# Binder variants against a DUF3574 domain-containing protein

The target is a DUF3574 domain-containing protein from Fictibacillus macauensis ZFHKF-1.

Target sequence: MGQFKTGVTQGFNFTTGTNYRITVGINDGDTNCQPIPTAQALAYIERVCSVTFPNGYTVLESVTGYTDRRTGRPYVQTSFVIIVLNTTEAEVLECVSLYSQRFNQRILVERTRVDYTYYK

Starting minibinder sequence: MAKKKRDKIRGYIVDPNGERLFLDVFRDEGMTDEELEAKAKARLLRLAKVFGNSRPYINLGESDDPDDPNAFIELLER

A model of the two together, with the target as the first chain:
């Protein structure tokens, strides 16, 4: 049986939106030491996300690194990447402001235009 | 020219370590003062709940002085 109703309905119906990616390292930026356990840092990060991004968020544990060009010394730290779709700049500002109060680190924020959909 | 309205409402909680955690709740495009206040109260109550039912404080008064001890009032849950 050729399903005469199925071909066109197999595609995605994308929505255009904005994706935010927030990267925060958990070492102290002055000492380059991690002042709290990773699990405690994650708990704080998730609590903030649950307040600021009620429509959903993803948190990834990651490693970030750089080399100090003056000294040649490498620095590596645990970081968290927060990915948020379907949010506003105001909510991202709330989020990063809360993070800046507990992490003595520069916080990277990236914004990308995306097409997205939720497949059931 | 329309006069500037407040663009945010500030509040805080006291986290489990006894440190203040400040939240700035920003006005969305076209939001009335009443809508902004409701947004700020809801966000502060949620923040307090996820941080162990901490007690939230909110600046709804006319004082902009962050060092004025009466600038923030406790936000009581209904």
């Amino acid at each position: 049986m050729g399903q005469f109703k199925t071909g066109v309905t197999q595609g995605f119906n994308f929505t255009t939106g904005t994706n935010y990616r927030i990267t925060v390292g958990i070492n102290d930026g002055d000492t380059n030491c991690q002042p709290i356990p990773t699990a405690q840092a994650l708990a704080y990060i998730e609590r903030v996300c649950s307040v600021t991004f009620p429509n959903g968020y993803t948190v990834l544990e990651s490693v970030t690194g750089y080399t100090d060009r003056r000294t040649g010394r490498p620095y590596v730290q645990t970081s968290f990447v927060i990915i948020v779709l379907n949010t506003t700049e105001a909510e991202v500002l709330e989020c990063v402001s809360l993070y800046s109060q507990r992490f003595n680190q520069r916080i990277l924020v990236e914004r990308t235009r995306v097409d997205y959909t939720y497949y059931k | 020219m329309a006069k500037k309205k407040r663009d945010k409402i500030r509040g805080y909680i006291v986290d489990p370590n006894g440190e203040r955690l400040f939240l700035d709740v920003f006005r969305d495009e076209g939001m009335t003062d009443e809508e902004l206040e409701a947004k700020a109260k809801a966000r502060l109550l949620r923040l307090a709940k996820v941080f162990g039912n901490s007690r939230p404080y909110i600046n709804l008064g006319e004082s902009d002085d962050p060092d004025d001890p009466n600038a923030f009032i406790e936000l009581l849950e209904r």

All structures and binding effects here are predicted, and none is measured.

## 1. Binder positions 21 and 43

Under L to H at position 21 and R to K at position 43, predicted binding is much worse than for the parent sequence, the best design so far. In the parent, L21 on the second strand rests against target Y44, L98 and Q101, while R43 on the first helix forms salt bridges with target E91 and E94. The variant cannot be placed reliably, and either change could be responsible.

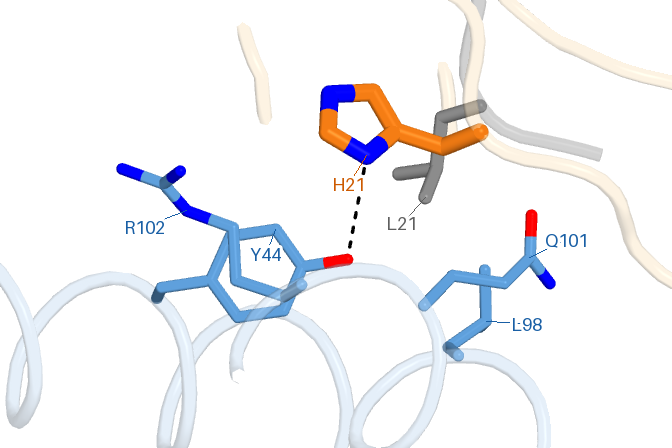
L to H at position 21 beside target Y44, L98, Q101 and R102, with the old side chain gray, the new one orange and target residues blue. These views use one predicted model apiece and draw its polar contacts as dashes; the text counts only contacts that most of the models share.

## 2. Binder positions 20 and 21

Carrying R to K at position 20 and L to Q at position 21, the binder is predicted to bind far less readily. No dependable complex emerges. Binder R20 only grazes target Q101 and R102, so the likelier cause is a polar amide replacing the well-packed L21.

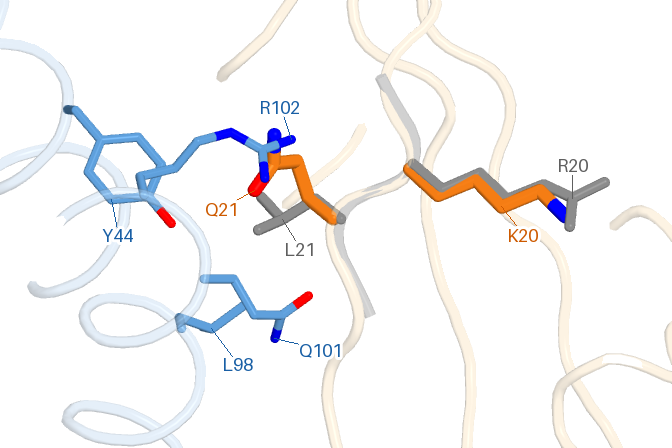
Changes R to K at 20 and L to Q at 21, overlaid on the parent pose near target Y44, L98, Q101 and R102.

## 3. Binder positions 21 and 39

Binding is evaluated for L to I at position 21 and K to L at position 39, which together hurt it severely in the prediction. The binding geometry becomes uncertain. Isoleucine remains hydrophobic but branches closer to the backbone, while the helix change removes a positive charge lying just within reach of target E94. Their effects cannot be separated.

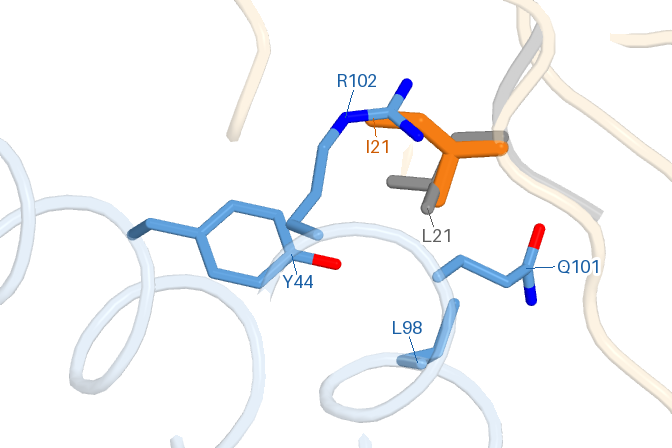
L to I at position 21, overlaid on the parent pose near target Y44, L98, Q101 and R102.

## 4. Binder positions 24 and 46

Once D to S at position 24 and R to K at position 46 are introduced, the binder is expected to bind much more loosely, without a credible placement. In the parent, strand residue D24 brushes target E94 and helix residue R46 lies against target V51. Lysine keeps the charge but may cover that valine less well, although the serine could also be responsible.

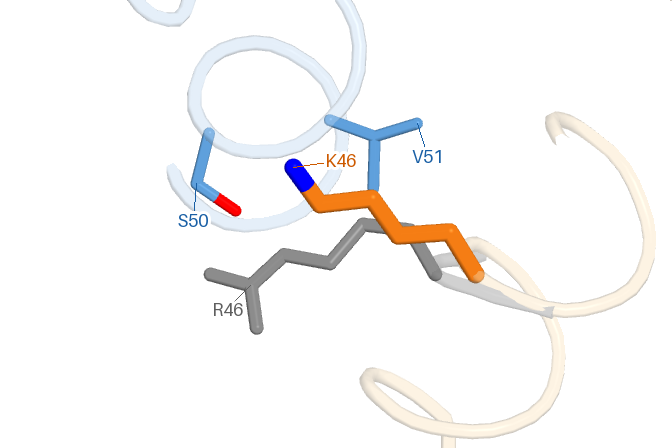
R to K at position 46 beside target S50 and V51.

## 5. Binder positions 24 and 50

Under D to L at position 24 and V to Y at position 50, predicted binding is far worse, and the interface is unresolved. Binder V50 normally nestles against target R47 and V51, with a backbone hydrogen bond to that arginine. Tyrosine may be too bulky here, though losing binder D24 could also contribute.

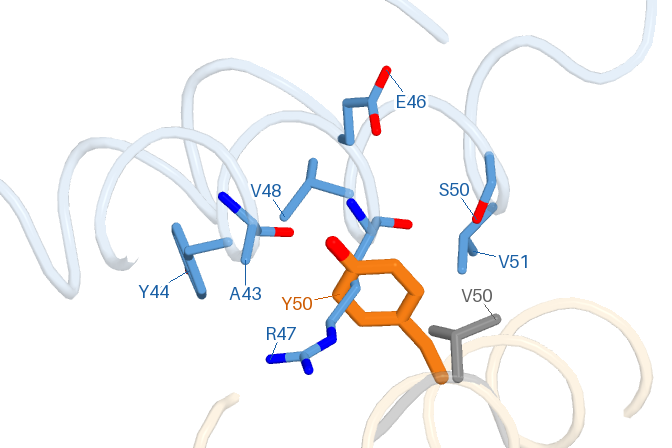
V to Y at position 50, overlaid on the parent pose near target Y44, R47, V48 and V51.

## 6. Binder position 23

With L to K at position 23, the binder is modelled to bind much less readily and finds no convincing position. Its strand residue L23 ordinarily contacts target L98. Burying a charged amine against that leucine is probably costly.

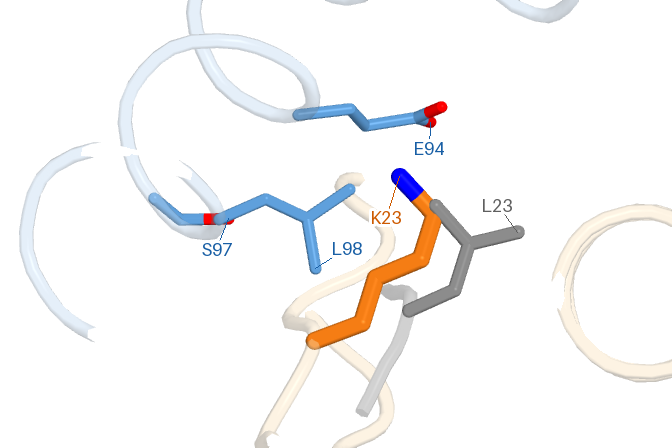
L to K at position 23 beside target E94, S97 and L98.

## 7. Binder position 21

Evaluation of L to E at position 21 shows a large loss of predicted binding, with no trustworthy complex. This change stands alone, so it establishes that the position is sensitive. A carboxylate presumably gives up favorable contact with water to sit against the largely nonpolar surface of target Y44 and L98.

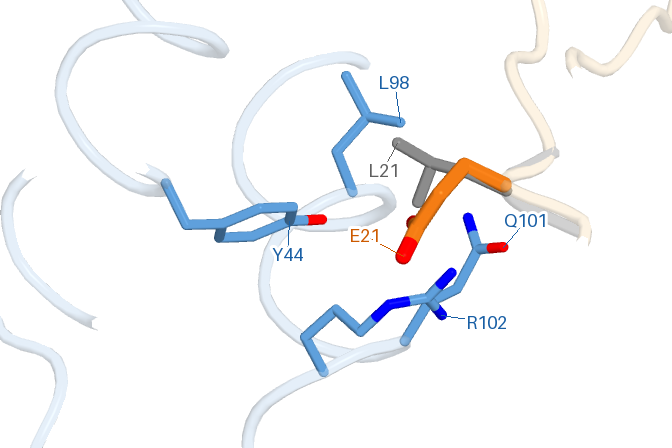
L to E at position 21, overlaid on the parent pose near target Y44, L98, Q101 and R102.

## 8. Binder position 47

Once L to V at position 47 is made, the binder is predicted to bind far more loosely, and its placement is uncertain. Helix residue L47 reaches target V51 in the parent. Valine is shorter and less favorable in helices, so it may leave a gap or weaken the fold.

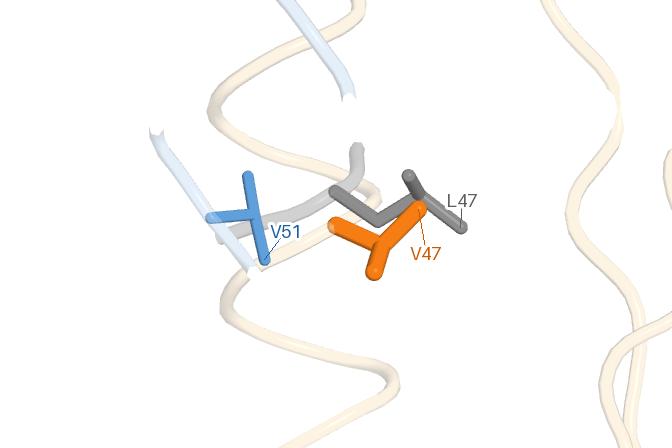
L to V at position 47 beside target V51.

## 9. Binder position 19

Under E to A at position 19, computed binding is worse. Strand residue E19 makes marginal contact with target R102, and alanine makes no lasting contact. The salt bridge from binder D15 to target R102 also disappears, as does the backbone hydrogen bond from binder V50 to target R47. The glutamate may supply useful attraction to target R102.

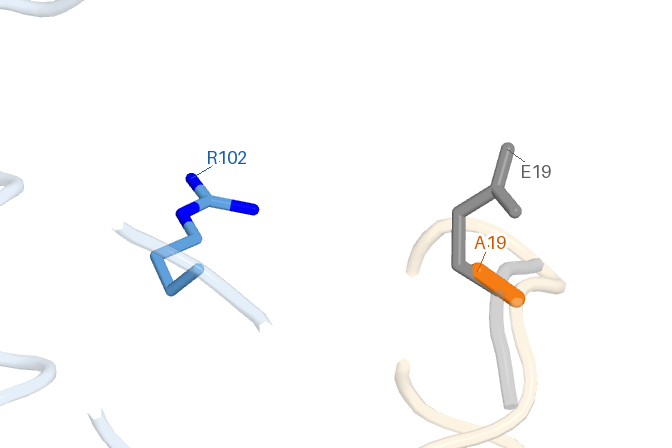
E to A at position 19 beside target R102.

## 10. Binder position 51

Carrying F to Y at position 51, the binder is expected to bind far less readily, with no reliable arrangement. The ring of helix residue F51 lies against target Y44 and R47. Tyrosine adds only a hydroxyl, which suggests that the site lacks room or a hydrogen-bond partner for it.

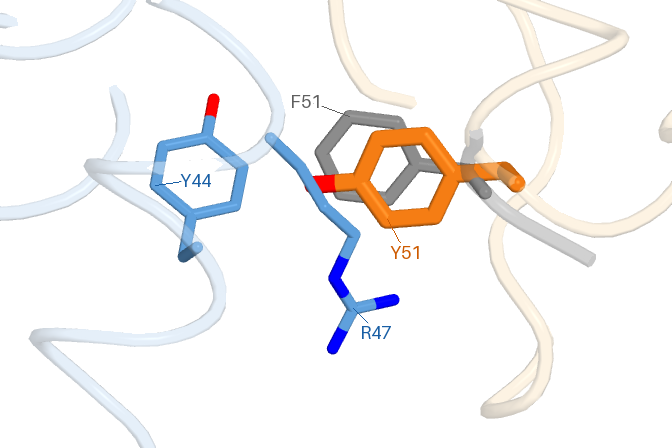
F to Y at position 51 beside target Y44 and R47.

## 11. Binder positions 43 and 46

Binding is evaluated for R to N at position 43 and R to Y at position 46, which hurt it greatly in the model. No dependable complex forms. Asparagine cannot reproduce the salt bridges to target E91 and E94, and tyrosine replaces a flexible chain with a rigid ring beside target V51. Either could explain the loss.

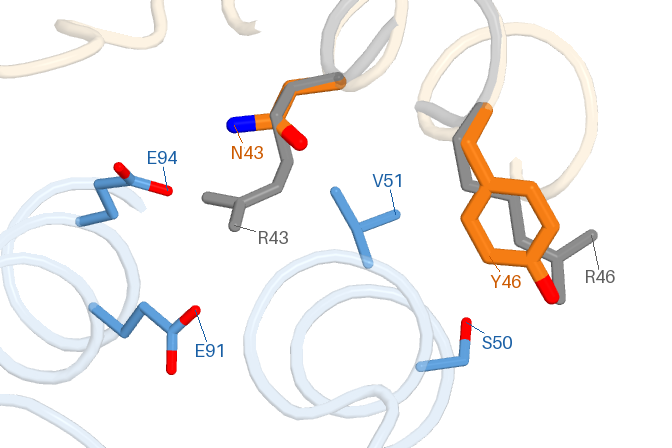
Changes R to N at 43 and R to Y at 46, overlaid on the parent pose near target S50, V51, E91 and E94.

## 12. Binder positions 23 and 43

Once L to S at position 23 and R to I at position 43 are in place, predicted binding is much looser and the geometry unresolved. Serine offers little nonpolar surface to target L98, and isoleucine cannot pair with target E91 or E94. Both losses plausibly matter.

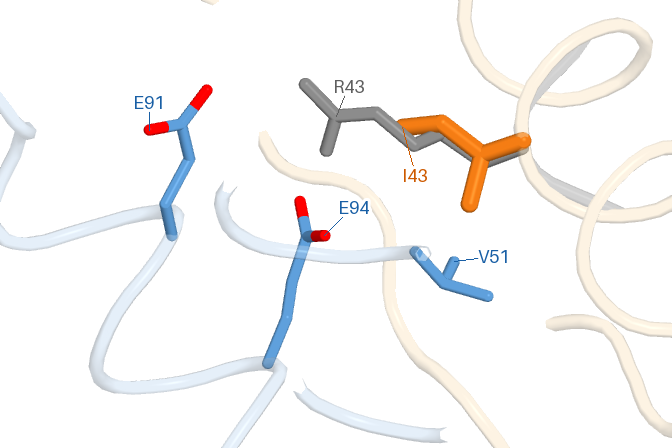
R to I at position 43, overlaid on the parent pose near target V51, E91 and E94.

## 13. Binder positions 21 and 76

Under L to I at position 21 and L to P at position 76, predicted binding is worse. Binder I21 only skims target Y44, L98 and Q101, suggesting that leucine's shape matters as well as its hydrophobicity. Loop position 76 makes no persistent target contact with either residue, though proline could affect the fold. Binder F26 gains contact with target A90, while binder D15 loses its salt bridge to target R102.

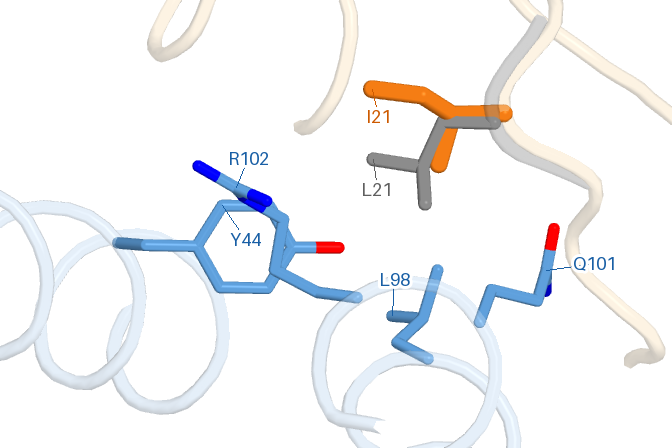
L to I at position 21 beside target Y44, L98, Q101 and R102.

## 14. Binder position 28

With D to E at position 28, the binder is predicted to bind more readily. Loop residue D28 scarcely reaches target A90, whereas E28 rests against target T88 and A90 and hydrogen-bonds to the threonine. Binder F26 also gains contact with target A90. The extra reach apparently outweighs the nearby negative charge of target E91 and the loss of two links: binder D15 to target R102, and the backbone hydrogen bond of binder V50 to target R47. This variant becomes the parent sequence.

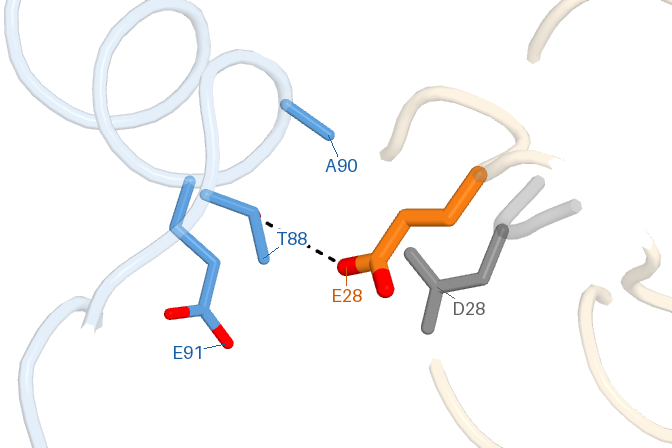
D to E at position 28 beside target T88, A90 and E91.

## 15. Binder position 3

Evaluation of K to R at position 3 shows that it neither helps nor hurts predicted binding appreciably. Neither side chain at this loop position keeps contact with the target, and the charge is conserved. The change is not carried forward.

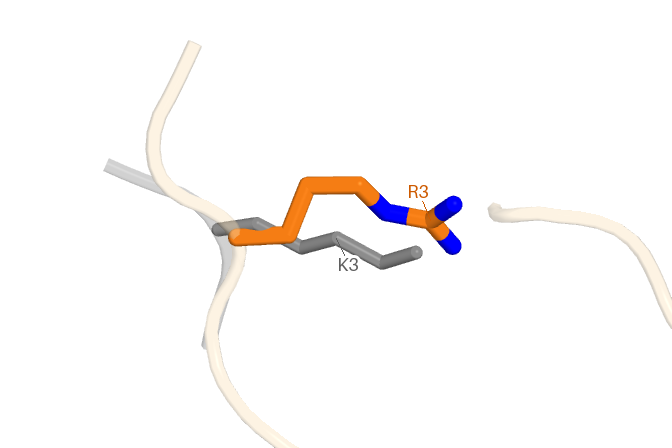
K to R at position 3, with no target residue close enough to draw.

## 16. Binder positions 23 and 47

Once L to I at position 23 and L to Y at position 47 are introduced, the binder is predicted to bind more tightly. In the current parent, binder L23 touches target E94 and L98, and binder L47 touches target V51 and L98. The new I23 retains only the leucine contact, while Y47 keeps both of its predecessor's partners and adds packing and a hydrogen bond with target E94.

Binder F26 also reaches target E94, and binder R43 loses contact with target V51. Tyrosine's large ring and polar tip plausibly suit this boundary between nonpolar and acidic surface, but neither change is tested alone. Both enter the parent sequence.

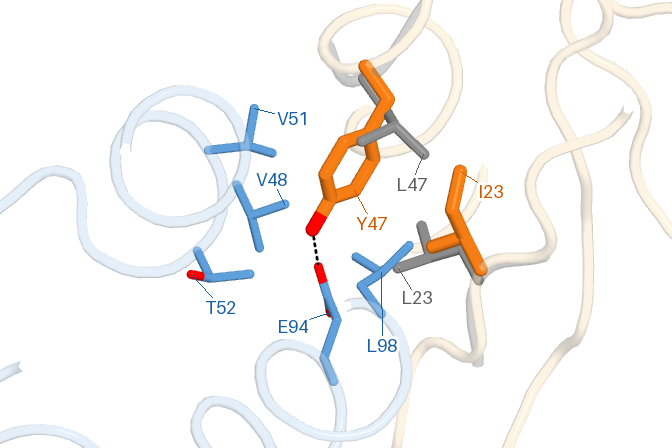
Changes L to I at 23 and L to Y at 47 beside target V48, V51, T52, E94 and L98.

## 17. Binder position 51

Under F to V at position 51, predicted binding is far worse. Valine still touches target Y44 but no longer reaches target R47. Binder L21 also loses contact with target Y44, and binder E28 with target A90. With tyrosine failing too, the site appears to need phenylalanine's particular size and nonpolar ring. The parent sequence is retained.

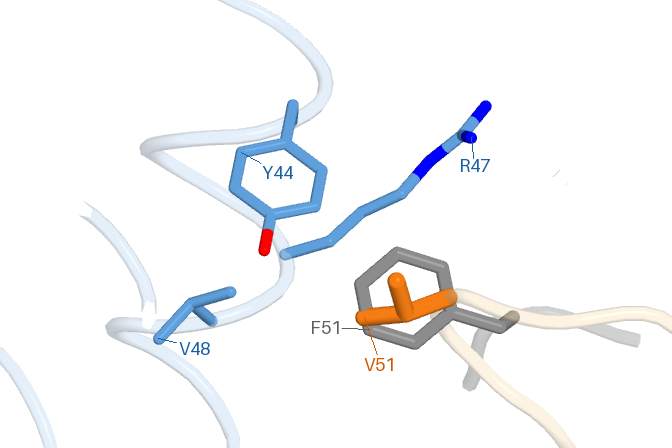
F to V at position 51 beside target Y44, R47 and V48.

## Final design and interface requirements

The best design is variant 16, which combines E28, I23 and Y47. It has a confidently modelled interface and far better predicted binding than the start.

Final sequence: MAKKKRDKIRGYIVDPNGERLFIDVFREEGMTDEELEAKAKARLLRYAKVFGNSRPYINLGESDDPDDPNAFIELLER

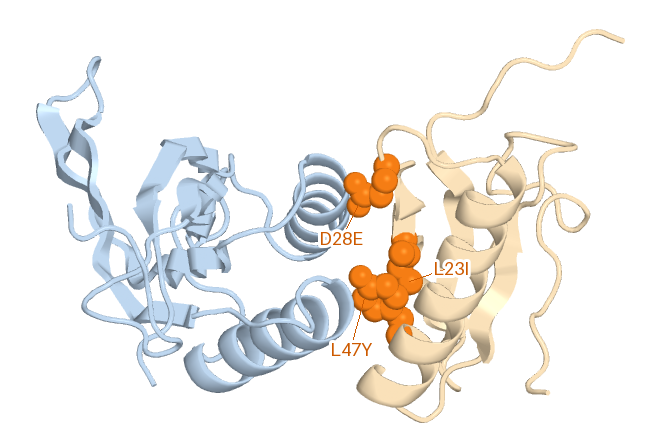
The final complex, with the target pale blue, the binder pale orange and side chains differing from the start as orange spheres.

The predictions favor close nonpolar packing on the target's helices: binder L21 against target Y44, L98 and Q101, leucine or isoleucine at binder position 23 against target L98, and binder F51 against target Y44 and R47. Binder V50 and R46 cover target V51. Binder F26 covers target A90, L93 and E94, and the backbone of binder F22 hydrogen-bonds to target Q101, though neither residue is varied.

Around this core, the models favor long side chains that reach polar partners: binder E28 for target T88 and, alongside I23, binder Y47 for target E94. Binder K39 pairs with target E91, and binder R43 with target E91 and E94, although these positions are only tested alongside other changes. Keeping binder E19 near target R102 is also favored.

The predictions argue against charge at binder position 21 or 23, shortening position 47 to valine, and either adding a hydroxyl or removing the ring at position 51.